# Substitutions at the interface of a nanobody and a gp53-like domain

## The starting design

The starting design is a 118-residue nanobody (VHH) modelled against a gp53-like domain-containing protein from Enterobacter asburiae. The target sequence may represent a single domain of that protein.

Target: TGGNIVAGQGLYESGGAVRVYSSNNPPPSTIIDAIGSGGGWQQDSSGLIMQMGVVNRVGPSTGVTFPRAFPNYCIGVLLTLNMYIGSLKDSDANIRVLSHDQNGFSYGAAGEPETTSFWVAFGK

Starting nanobody: QVQLVESGGGLVQPGGSLRLSCVASGFTVSRYSMNWFRQAPGKEREFVAGVQRNGGTTYYADSVKGRFTVSRDDAKNTVYLQMNSLKPEDTGVYYCKRQSAYIEGDLWGQGTQVTVSS

Computed backbone of the complex, before any changes:
Amino acid sequence: TGGNIVAGQGLYESGGAVRVYSSNNPPPSTIIDAIGSGGGWQQDSSGLIMQMGVVNRVGPSTGVTFPRAFPNYCIGVLLTLNMYIGSLKDSDANIRVLSHDQNGFSYGAAGEPETTSFWVAFGK
Amino acid sequence: QVQLVESGGGLVQPGGSLRLSCVASGFTVSRYSMNWFRQAPGKEREFVAGVQRNGGTTYYADSVKGRFTVSRDDAKNTVYLQMNSLKPEDTGVYYCKRQSAYIEGDLWGQGTQVTVSS
């Protein structure tokens, strides 16, 4: 039924030019930070990149630089008010994305300056 | 290594002026929103002014609008805060901050003291 293939120098394809992906030769990978410890990004094998984080709002407009620039384009940013762990204040804030590009985005909201927001962005 | 170093604080009389500098090393300031905050004794830090990534759009807290000007010199990798018409309520430690994609990644300088008193 089963058995292992053991290759002392690795497994290759394409006439020896390309090493086969495996646990000790993985495909290009990403580093993901969990939401509770910060932000992060992930790229799948199709090249789709998802990035995310929680940011403090400053001033009437807050600019955010992505942890990783999108190589080709940013499709968009979704963003929601995350009223900081511990309290929700009564506010008429209208949170919205003001702009985005390959390197980041900006957003605005009314309300108090210590409000946080969760964001996620997709692109390639 | 990545850091921010503020300078230019001091003692000044009401109505006077000061120019603060925030020199960055280890990264390019124009790629990030750079902000000034201040903290008076016994109070929380409050936003003062900032300059956006891309294009350099500036923005200000209402309490300093018209009196303070934030700017960026990309060649010197430095952000400035020109403070005019200073008032006693402007007294505090002024901090430079690089806005991060996540809260724990925010970069702060050590701060520079500004004291406005007669």
């Amino acid at each position: 039924t089963g058995g292992n293939i053991v290759a002392g120098q690795g497994l290759y394809e394409s006439g020896g030019a390309v090493r086969v992906y495996s646990s000790n030769n993985p495909p290009p990978s990403t580093i993901i930070d969990a939401i509770g410890s910060g932000g992060g990004w992930q790229q799948d094998s199709s090249g789709l990149i998802m990035q995310m984080g929680v940011v403090n709002r400053v001033g009437p407009s807050t600019g955010v630089t992505f942890p990783r620039a999108f190589p080709n384009y940013c499709i968009g940013v979704l963003l929601t008010l995350n009223m900081y762990i511990g309290s929700l204040k009564d506010s008429d804030a209208n949170i919205r994305v003001l702009s985005h590009d390959q390197n980041g985005f900006s957003y605005g909201a009314a309300g108090e300056p210590e409000t946080t927001s969760f964001w996620v962005a997709f692109g390639k | 290594q990545v850091q921010l170093v503020e300078s230019g604080g001091g003692l000044v009389q009401p109505g006077g002026s000061l120019r603060l500098s925030c020199v960055a090393s280890g990264f390019t300031v124009s790629r990030y929103s750079m902000n000034w905050f201040r903290q008076a004794p016994g109070k929380e830090r409050e936003f003062v002014a900032g300059v956006q990534r891309n294009g350099g759009t500036t923005y200000y807290a209402d309490s300093v609008k018209g009196r303070f000007t934030v700017s960026r010199d990309d060649a010197k990798n430095t952000v400035y805060l020109q403070m005019n018409s200073l008032k006693p309520e402007d007294t505090g430690v002024y901090y430079c901050k690089r806005q991060s994609a996540y809260i724990e990644g925010d970069l702060w300088g050590q701060g520079t003291q500004v004291t406005v008193s007669s």

Residues are numbered sequentially along each chain, not by an antibody convention. The nanobody's CDR1 lies against target Gly63 and Thr65, while CDR2 reaches from target Pro60 and Ser61 to Asp101 and Gly104. CDR3 runs beside the target strand containing Val54 to Asn56 and also meets target Gly38, Thr62, Pro67, Thr116 and Trp119. Framework residues Phe37 and Phe47 cover target Val58.

All structures and effects described here come from computational prediction and assessment of the interface, not from measurement. Each variant is built on and compared with the current lead, which is initially the starting design. Substitutions are always in the nanobody.

## CDR contacts with the target's strands

Arg53→Trp/Ala101→Gly/Glu104→Pro is predicted to bind worse than the starting design. In the lead, CDR2 Arg53 forms a salt bridge with target Asp101 and hydrogen bonds to the backbone of target Val64 and Gly104. In CDR3, Ala101 rests on target Pro67, and Glu104 only grazes target Ser37. Tryptophan removes the charge, glycine loosens the backbone and proline constrains it. The variant has no reliable placement on the target, and these effects cannot be separated.

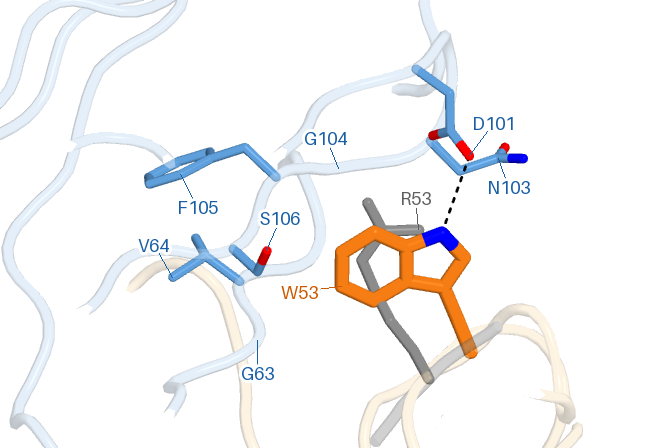
Arg53→Trp near target Val64, Asp101 and Gly104, with the old side chain in gray, the new one in orange and target residues in blue. Dashes in these pictures mark polar contacts in a single prediction; only those that persist from model to model count as bonds in the text.

Arg53→Trp/Gln99→Phe/Ala101→Gly gives a large predicted loss, again with an uncertain binding position. CDR3 Gln99 normally packs against target Thr62 and hydrogen bonds to the backbone of target Asn56, a bond that a phenylalanine side chain cannot make. This may deepen the loss, although the two substitutions shared with the previous variant are also suspect.

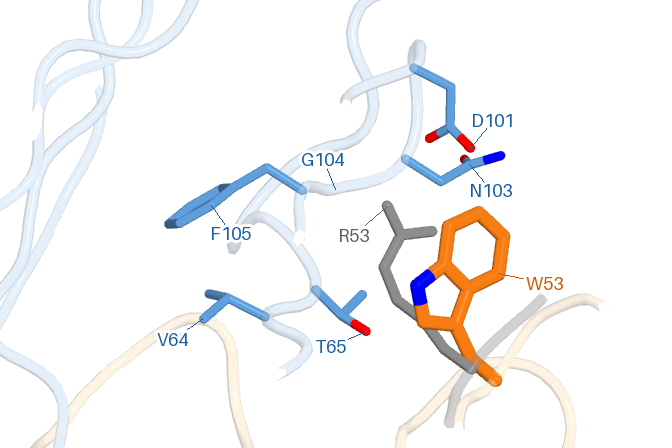
Arg53→Trp near target Val64, Asp101 and Gly104, with the variant laid onto the earlier design's pose.

Lys97→Gly/Ile103→Pro is less likely to bind, by the model. Lys97, at the base of CDR3, makes only marginal contact with the target. Ile103 packs against target Val54, Val55, Asn56 and Thr116, and its backbone hydrogen bonds to that of Val54. Proline lacks a backbone NH and could disrupt this pairing, but the model cannot place the variant with confidence, and the glycine may contribute.

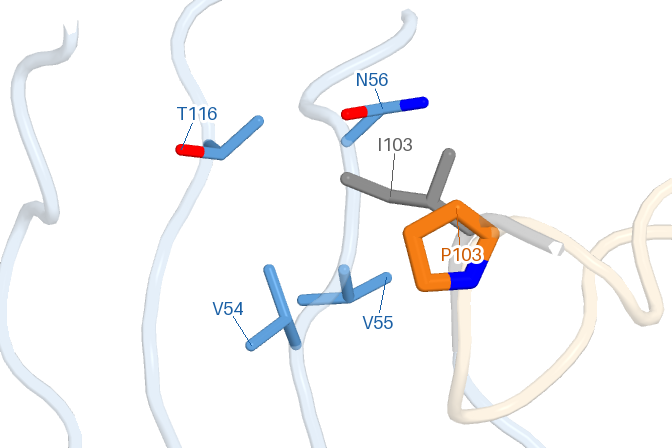
Ile103→Pro beside target Val54, Val55, Asn56 and Thr116.

Asn35→Met is expected to hurt. This CDR1 residue only brushes target Val58, so its contacts do not explain why the predicted complex becomes uncertain. The longer methionine may disturb the packing that supports the nanobody's loops.

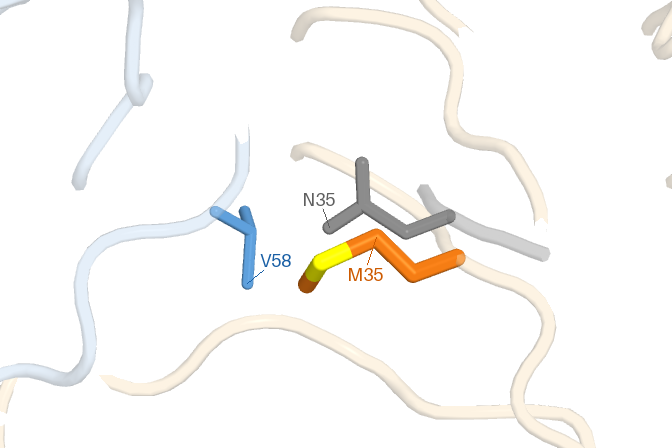
Asn35→Met near target Val58.

With Ala101→Thr alone, the nanobody is predicted to bind much worse and has no well-defined position on the target. The original alanine sits against target Pro67 while its backbone hydrogen bonds to target Trp119. Threonine branches immediately beside the backbone, which may be hard to accommodate where the main chain comes so close to the target.

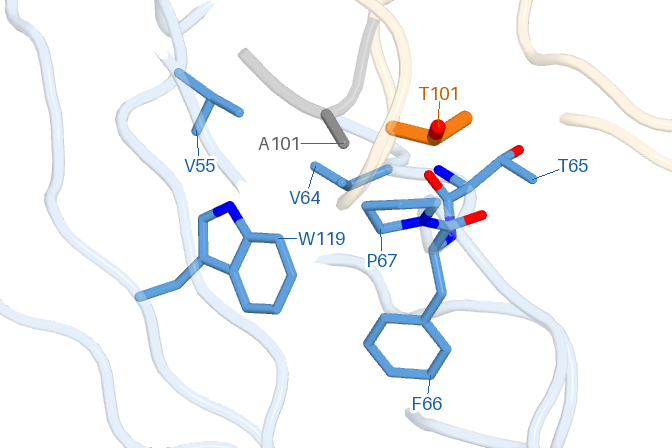
Ala101→Thr near target Pro67 and Trp119, with the variant laid onto the earlier design's pose.

Arg31→Lys/Ala101→Lys also produces a large predicted loss and an unresolved binding mode. CDR1 Arg31 bonds to target Thr65 through its backbone, which lysine could do equally well in principle. The likelier cause, though it is not isolated, is the long, charged side chain introduced at position 101 beside the largely nonpolar target Pro67 and Trp119.

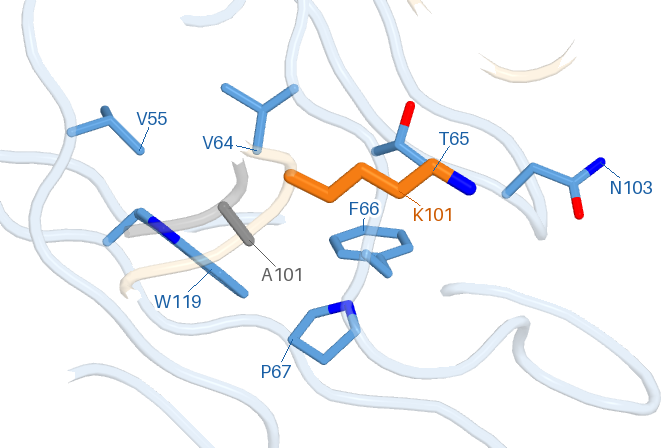
Ala101→Lys near target Val55, Pro67 and Trp119, with the variant laid onto the earlier design's pose.

## The target's Pro60–Ser61 loop and the CDR3 surface

Tyr59→Gln is predicted to bind better. In CDR2, the tyrosine simply packs on target Pro60. Glutamine keeps that contact, adds packing on target Ser61 and hydrogen bonds to both the backbone and side chain of the serine. A flexible amide appears to suit the polar groups of this loop better than the aromatic ring does. This variant becomes the current lead.

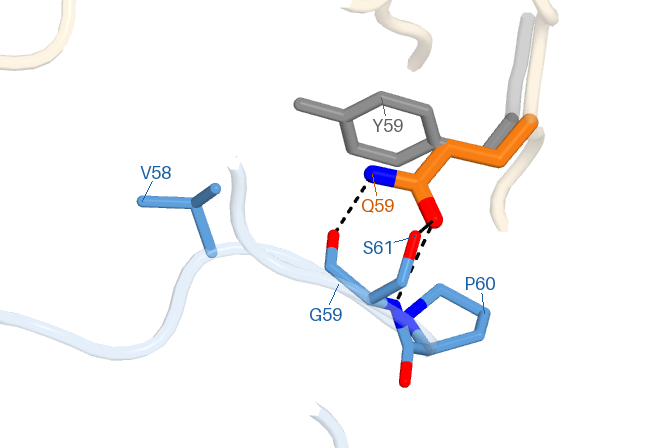
Tyr59→Gln beside target Pro60 and Ser61.

Arg31→Gln/Gln99→Arg/Tyr102→Phe is far less likely to bind, by the model, and cannot be positioned reliably. In the lead, Arg31 makes its backbone bond to target Thr65, Gln99 spans target Asn56 and Thr62, and CDR3 Tyr102 lies on target Gly38. Replacing the neutral amide at position 99 with a longer, charged group is a plausible cause, but the other substitutions are not excluded.

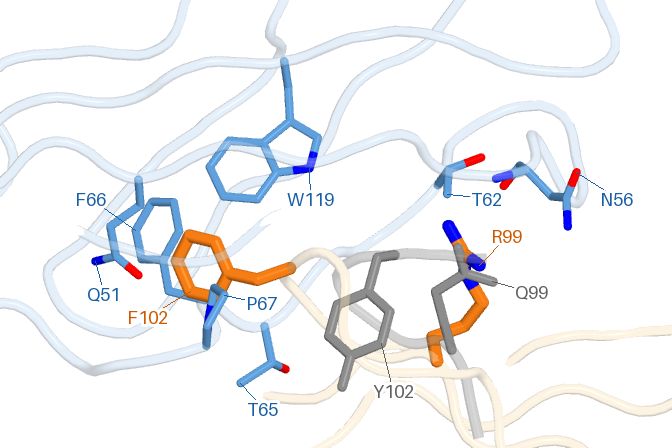
Gln99→Arg/Tyr102→Phe near target Asn56, Thr62 and Pro67, with the variant laid onto the earlier design's pose.

Gln52→Phe leaves predicted binding about the same. CDR2 Gln52 hydrogen bonds to target Ser61 and the backbone of target Gly63, whereas phenylalanine packs against Ser61. Elsewhere, nanobody Arg53 gains contact with target Asn103 and Tyr102 with target Gly39, while Gln59 leaves target Pro60. The new packing seems to offset what is lost, and the lead is unchanged.

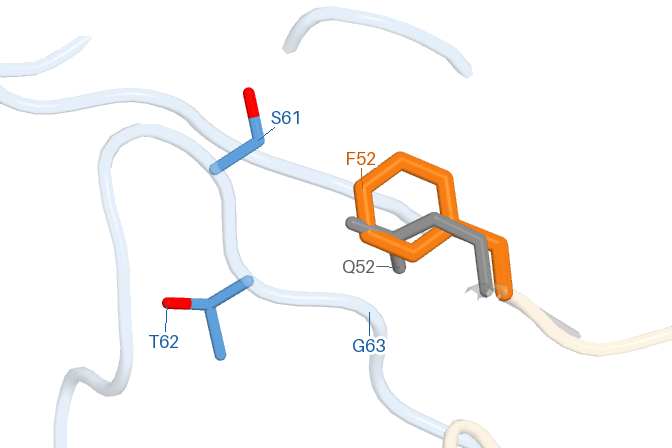
Gln52→Phe beside target Ser61, Thr62 and Gly63.

Ala101→Pro is expected to hurt substantially, and the model no longer settles on a binding position. Proline is small and nonpolar, but its ring restricts the main chain. It may prevent the CDR3 conformation that lets alanine meet target Pro67 and make a backbone bond to target Trp119.

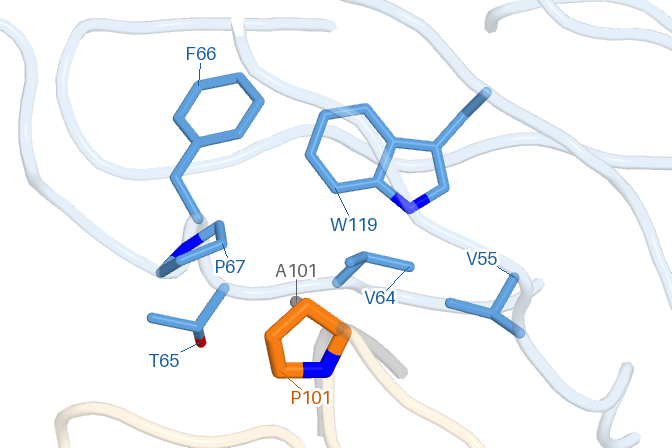
Ala101→Pro near target Val55, Pro67 and Trp119.

Gln52→Gly gives a predicted loss. The hydrogen bonds to target Ser61 and Gly63 disappear, and glycine makes no consistent contact in their place. Together with the neutral result for phenylalanine, this suggests that position 52 needs a side chain that reaches the target, through either polar bonds or packing.

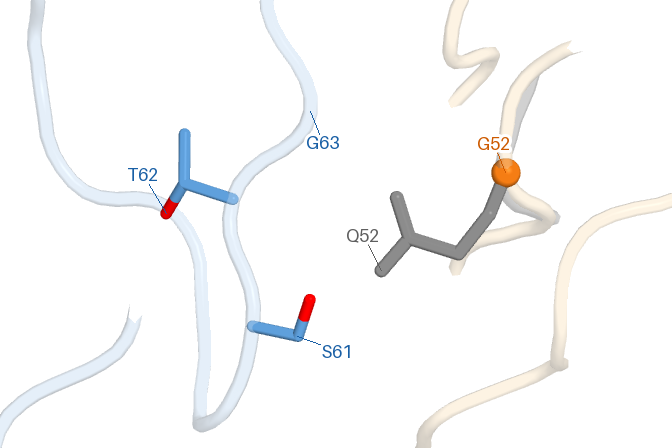
Gln52→Gly beside target Ser61, Thr62 and Gly63.

Asp106→Ser is predicted to bind worse. The aspartate, late in CDR3, is only lightly in touch with target Asn56, and the shorter serine has no stable contact. Nanobody Phe47 also loses its packing on target Gly59, as does Gln59 on target Pro60. These more distant changes suggest that Asp106 helps set how the nanobody sits.

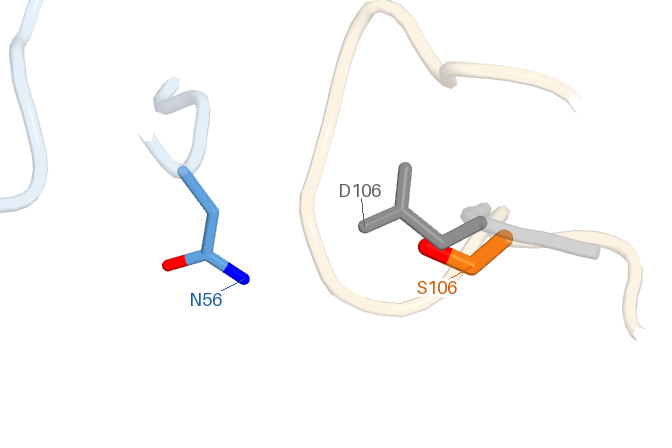
Asp106→Ser near target Asn56.

## CDR1 and CDR2 along the Gly63–Thr65 strand

Ser33→Leu/Arg53→Leu/Tyr102→Asp is predicted to bind much worse, with no dependable model of the complex. CDR1 Ser33 lies close against target Gly63, where leucine may be too bulky. Leucine at position 53 cannot reproduce arginine's polar bonds to target Asp101 and Gly104, and aspartate at 102 replaces the ring on target Gly38 with a charge. Any of these could account for the loss.

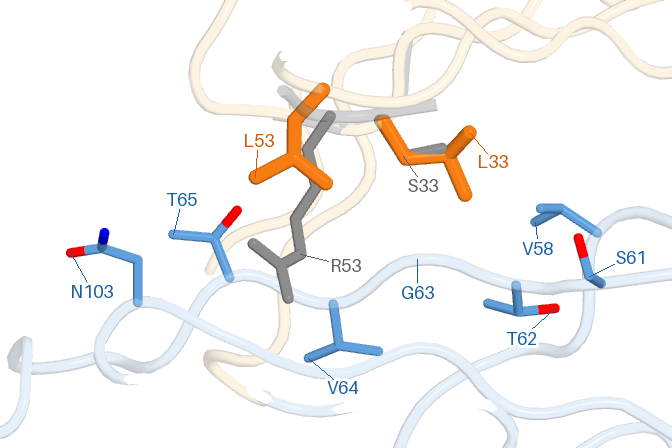
Arg53→Leu/Ser33→Leu near target Gly63, Val64 and Asn103, with the variant laid onto the earlier design's pose.

Tyr32→Leu/Arg53→His brings another large predicted loss, and its placement is likewise uncertain. Leucine removes the CDR1 ring that packs on target Thr65. Histidine is shorter than arginine and usually uncharged, so it may not reach both target Asp101 and the backbone of target Gly104. Neither substitution can be blamed individually.

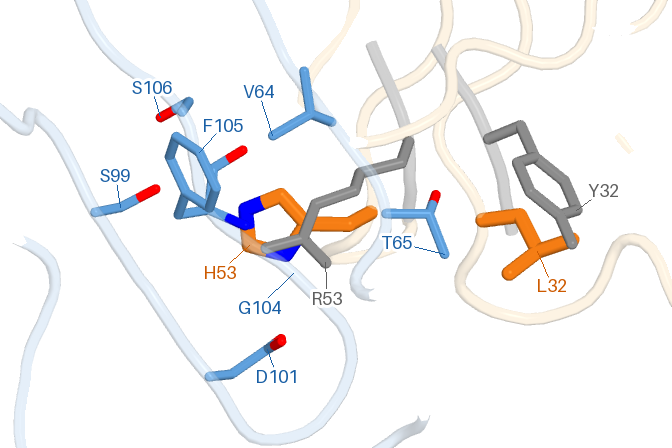
Arg53→His/Tyr32→Leu near target Thr65, Asp101 and Gly104.

Ser33→Thr makes essentially no predicted difference. Threonine keeps the packing on target Gly63 and hydrogen bonds to its backbone, as serine does in the starting design but not in the current lead. The extra methyl group appears to be tolerated without benefit, and Ser33 is retained.

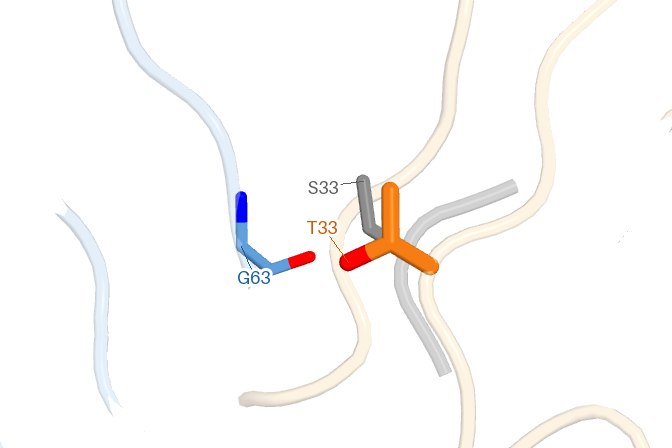
Ser33→Thr against target Gly63.

## The CDR3 tip and the CDR2 contacts

Tyr102→Phe/Ile103→Val is more likely to bind, by the model. Where tyrosine packs only on target Gly38, phenylalanine also covers target Gly39, Gly40, Gly53 and Pro67. Glycines leave the backbone exposed, offering a surface on which a nonpolar ring can lie closely. Valine preserves isoleucine's packing and its backbone pairing with target Val54, and adds a backbone hydrogen bond to target Asn56. Nanobody Ala101 shifts its packing from target Pro67 to Trp119.

The gain belongs to the pair, and both substitutions enter the current lead. The result also suggests that Phe102 is not the main problem in the earlier variant containing Gln31 and Arg99.

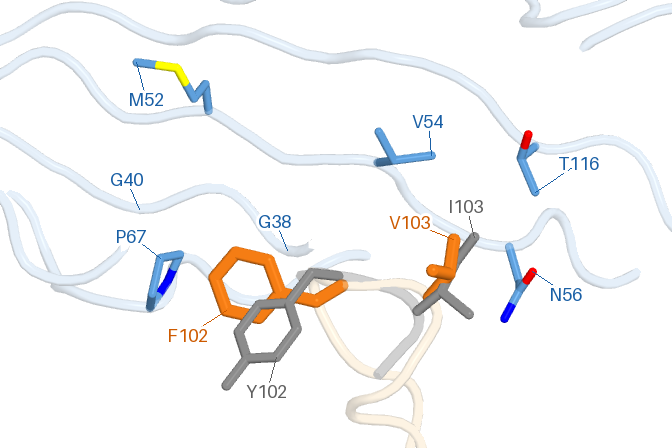
Ile103→Val/Tyr102→Phe among target Gly38, Gly40, Val54, Asn56 and Pro67.

Ala101→Tyr is expected to hurt. Tyrosine keeps the contacts with target Trp119, adds packing on target Gly39 and Pro67, and makes a backbone bond with target Val54. However, the neighboring nanobody Phe102 loses target Gly39, Gly53 and Pro67. A large residue can therefore be placed at 101, but it seems to compete with Phe102 for the same surface.

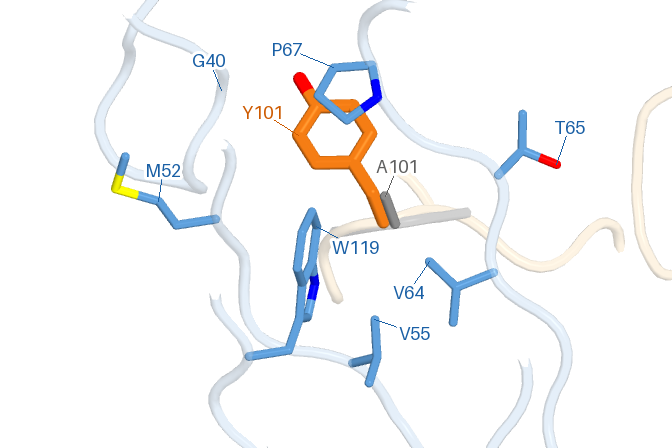
Ala101→Tyr near target Gly40, Pro67 and Trp119.

Gln52→Phe/Arg53→Tyr/Lys97→His gives a predicted gain. Tyr53 gives up the salt bridge but hydrogen bonds to target Asp101 and to the backbone of target Gly104 and Phe105. It also packs against these residues and target Gly63, Val64 and Asn103. Phe52 exchanges glutamine's hydrogen bonds for packing on target Ser61 and Ser106, while His97, like the lysine, stays at the margin of target Val58.

Elsewhere, nanobody Phe47 gains target Pro60 and Ala101 regains target Pro67, while Asn35 loses target Val58. Gln59 packs on target Ser61 but no longer bonds to its side chain. Since Phe52 alone is neutral in an earlier lead, Tyr53 is the likeliest source of the gain, although no variant isolates it. All three substitutions are carried forward.

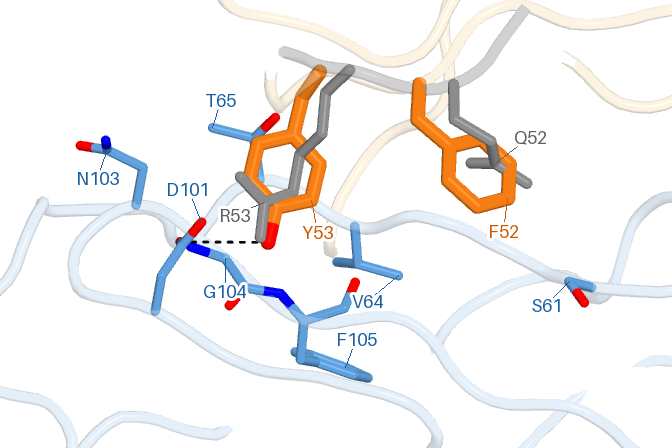
Arg53→Tyr/Gln52→Phe near target Ser61, Val64, Asp101, Gly104 and Phe105.

## The assembled interface

The best design overall carries Gln52→Phe/Arg53→Tyr/Tyr59→Gln/Lys97→His/Tyr102→Phe/Ile103→Val. It is predicted to bind far better than the starting design, and its interface is modelled with confidence.

Final nanobody: QVQLVESGGGLVQPGGSLRLSCVASGFTVSRYSMNWFRQAPGKEREFVAGVFYNGGTTQYADSVKGRFTVSRDDAKNTVYLQMNSLKPEDTGVYYCHRQSAFVEGDLWGQGTQVTVSS

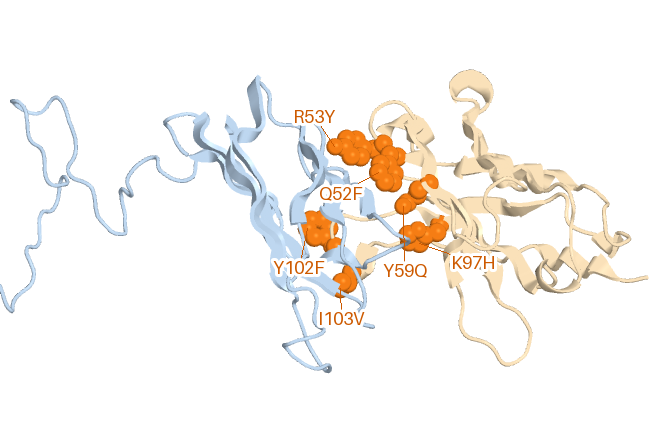
The whole final complex, with the target in pale blue, the nanobody in pale orange and the side chains that differ from the start as orange spheres.

The predictions favor a CDR3 that combines backbone hydrogen bonds with close nonpolar packing. Alanine at 101 fits against target Pro67 and Trp119, phenylalanine at 102 covers the glycine-rich patch, and valine at 103 lies along target Val54 to Asn56. Gln99 and Asp106 are worth keeping, as both hydrogen bond to target Asn56 in the final model.

In CDR2, the predictions favor a residue at 53 that both packs and donates hydrogen bonds around target Asp101 and Gly104. Tyrosine does this without a positive charge. Target Ser61 is well served by glutamine at 59 and either glutamine or phenylalanine at 52. In CDR1, serine or threonine at 33 suits target Gly63, while Tyr32 and framework Phe37 and Phe47 supply packing that is retained in the final design.

The clearest substitutions to avoid, by the model, are threonine, proline or tyrosine at 101, glycine at 52, methionine at 35 and serine at 106. Tryptophan, leucine or histidine at 53, phenylalanine or arginine at 99, glycine or lysine at 101, and proline at 103 also accompany predicted losses, but only in combinations, so the evidence against each is weaker.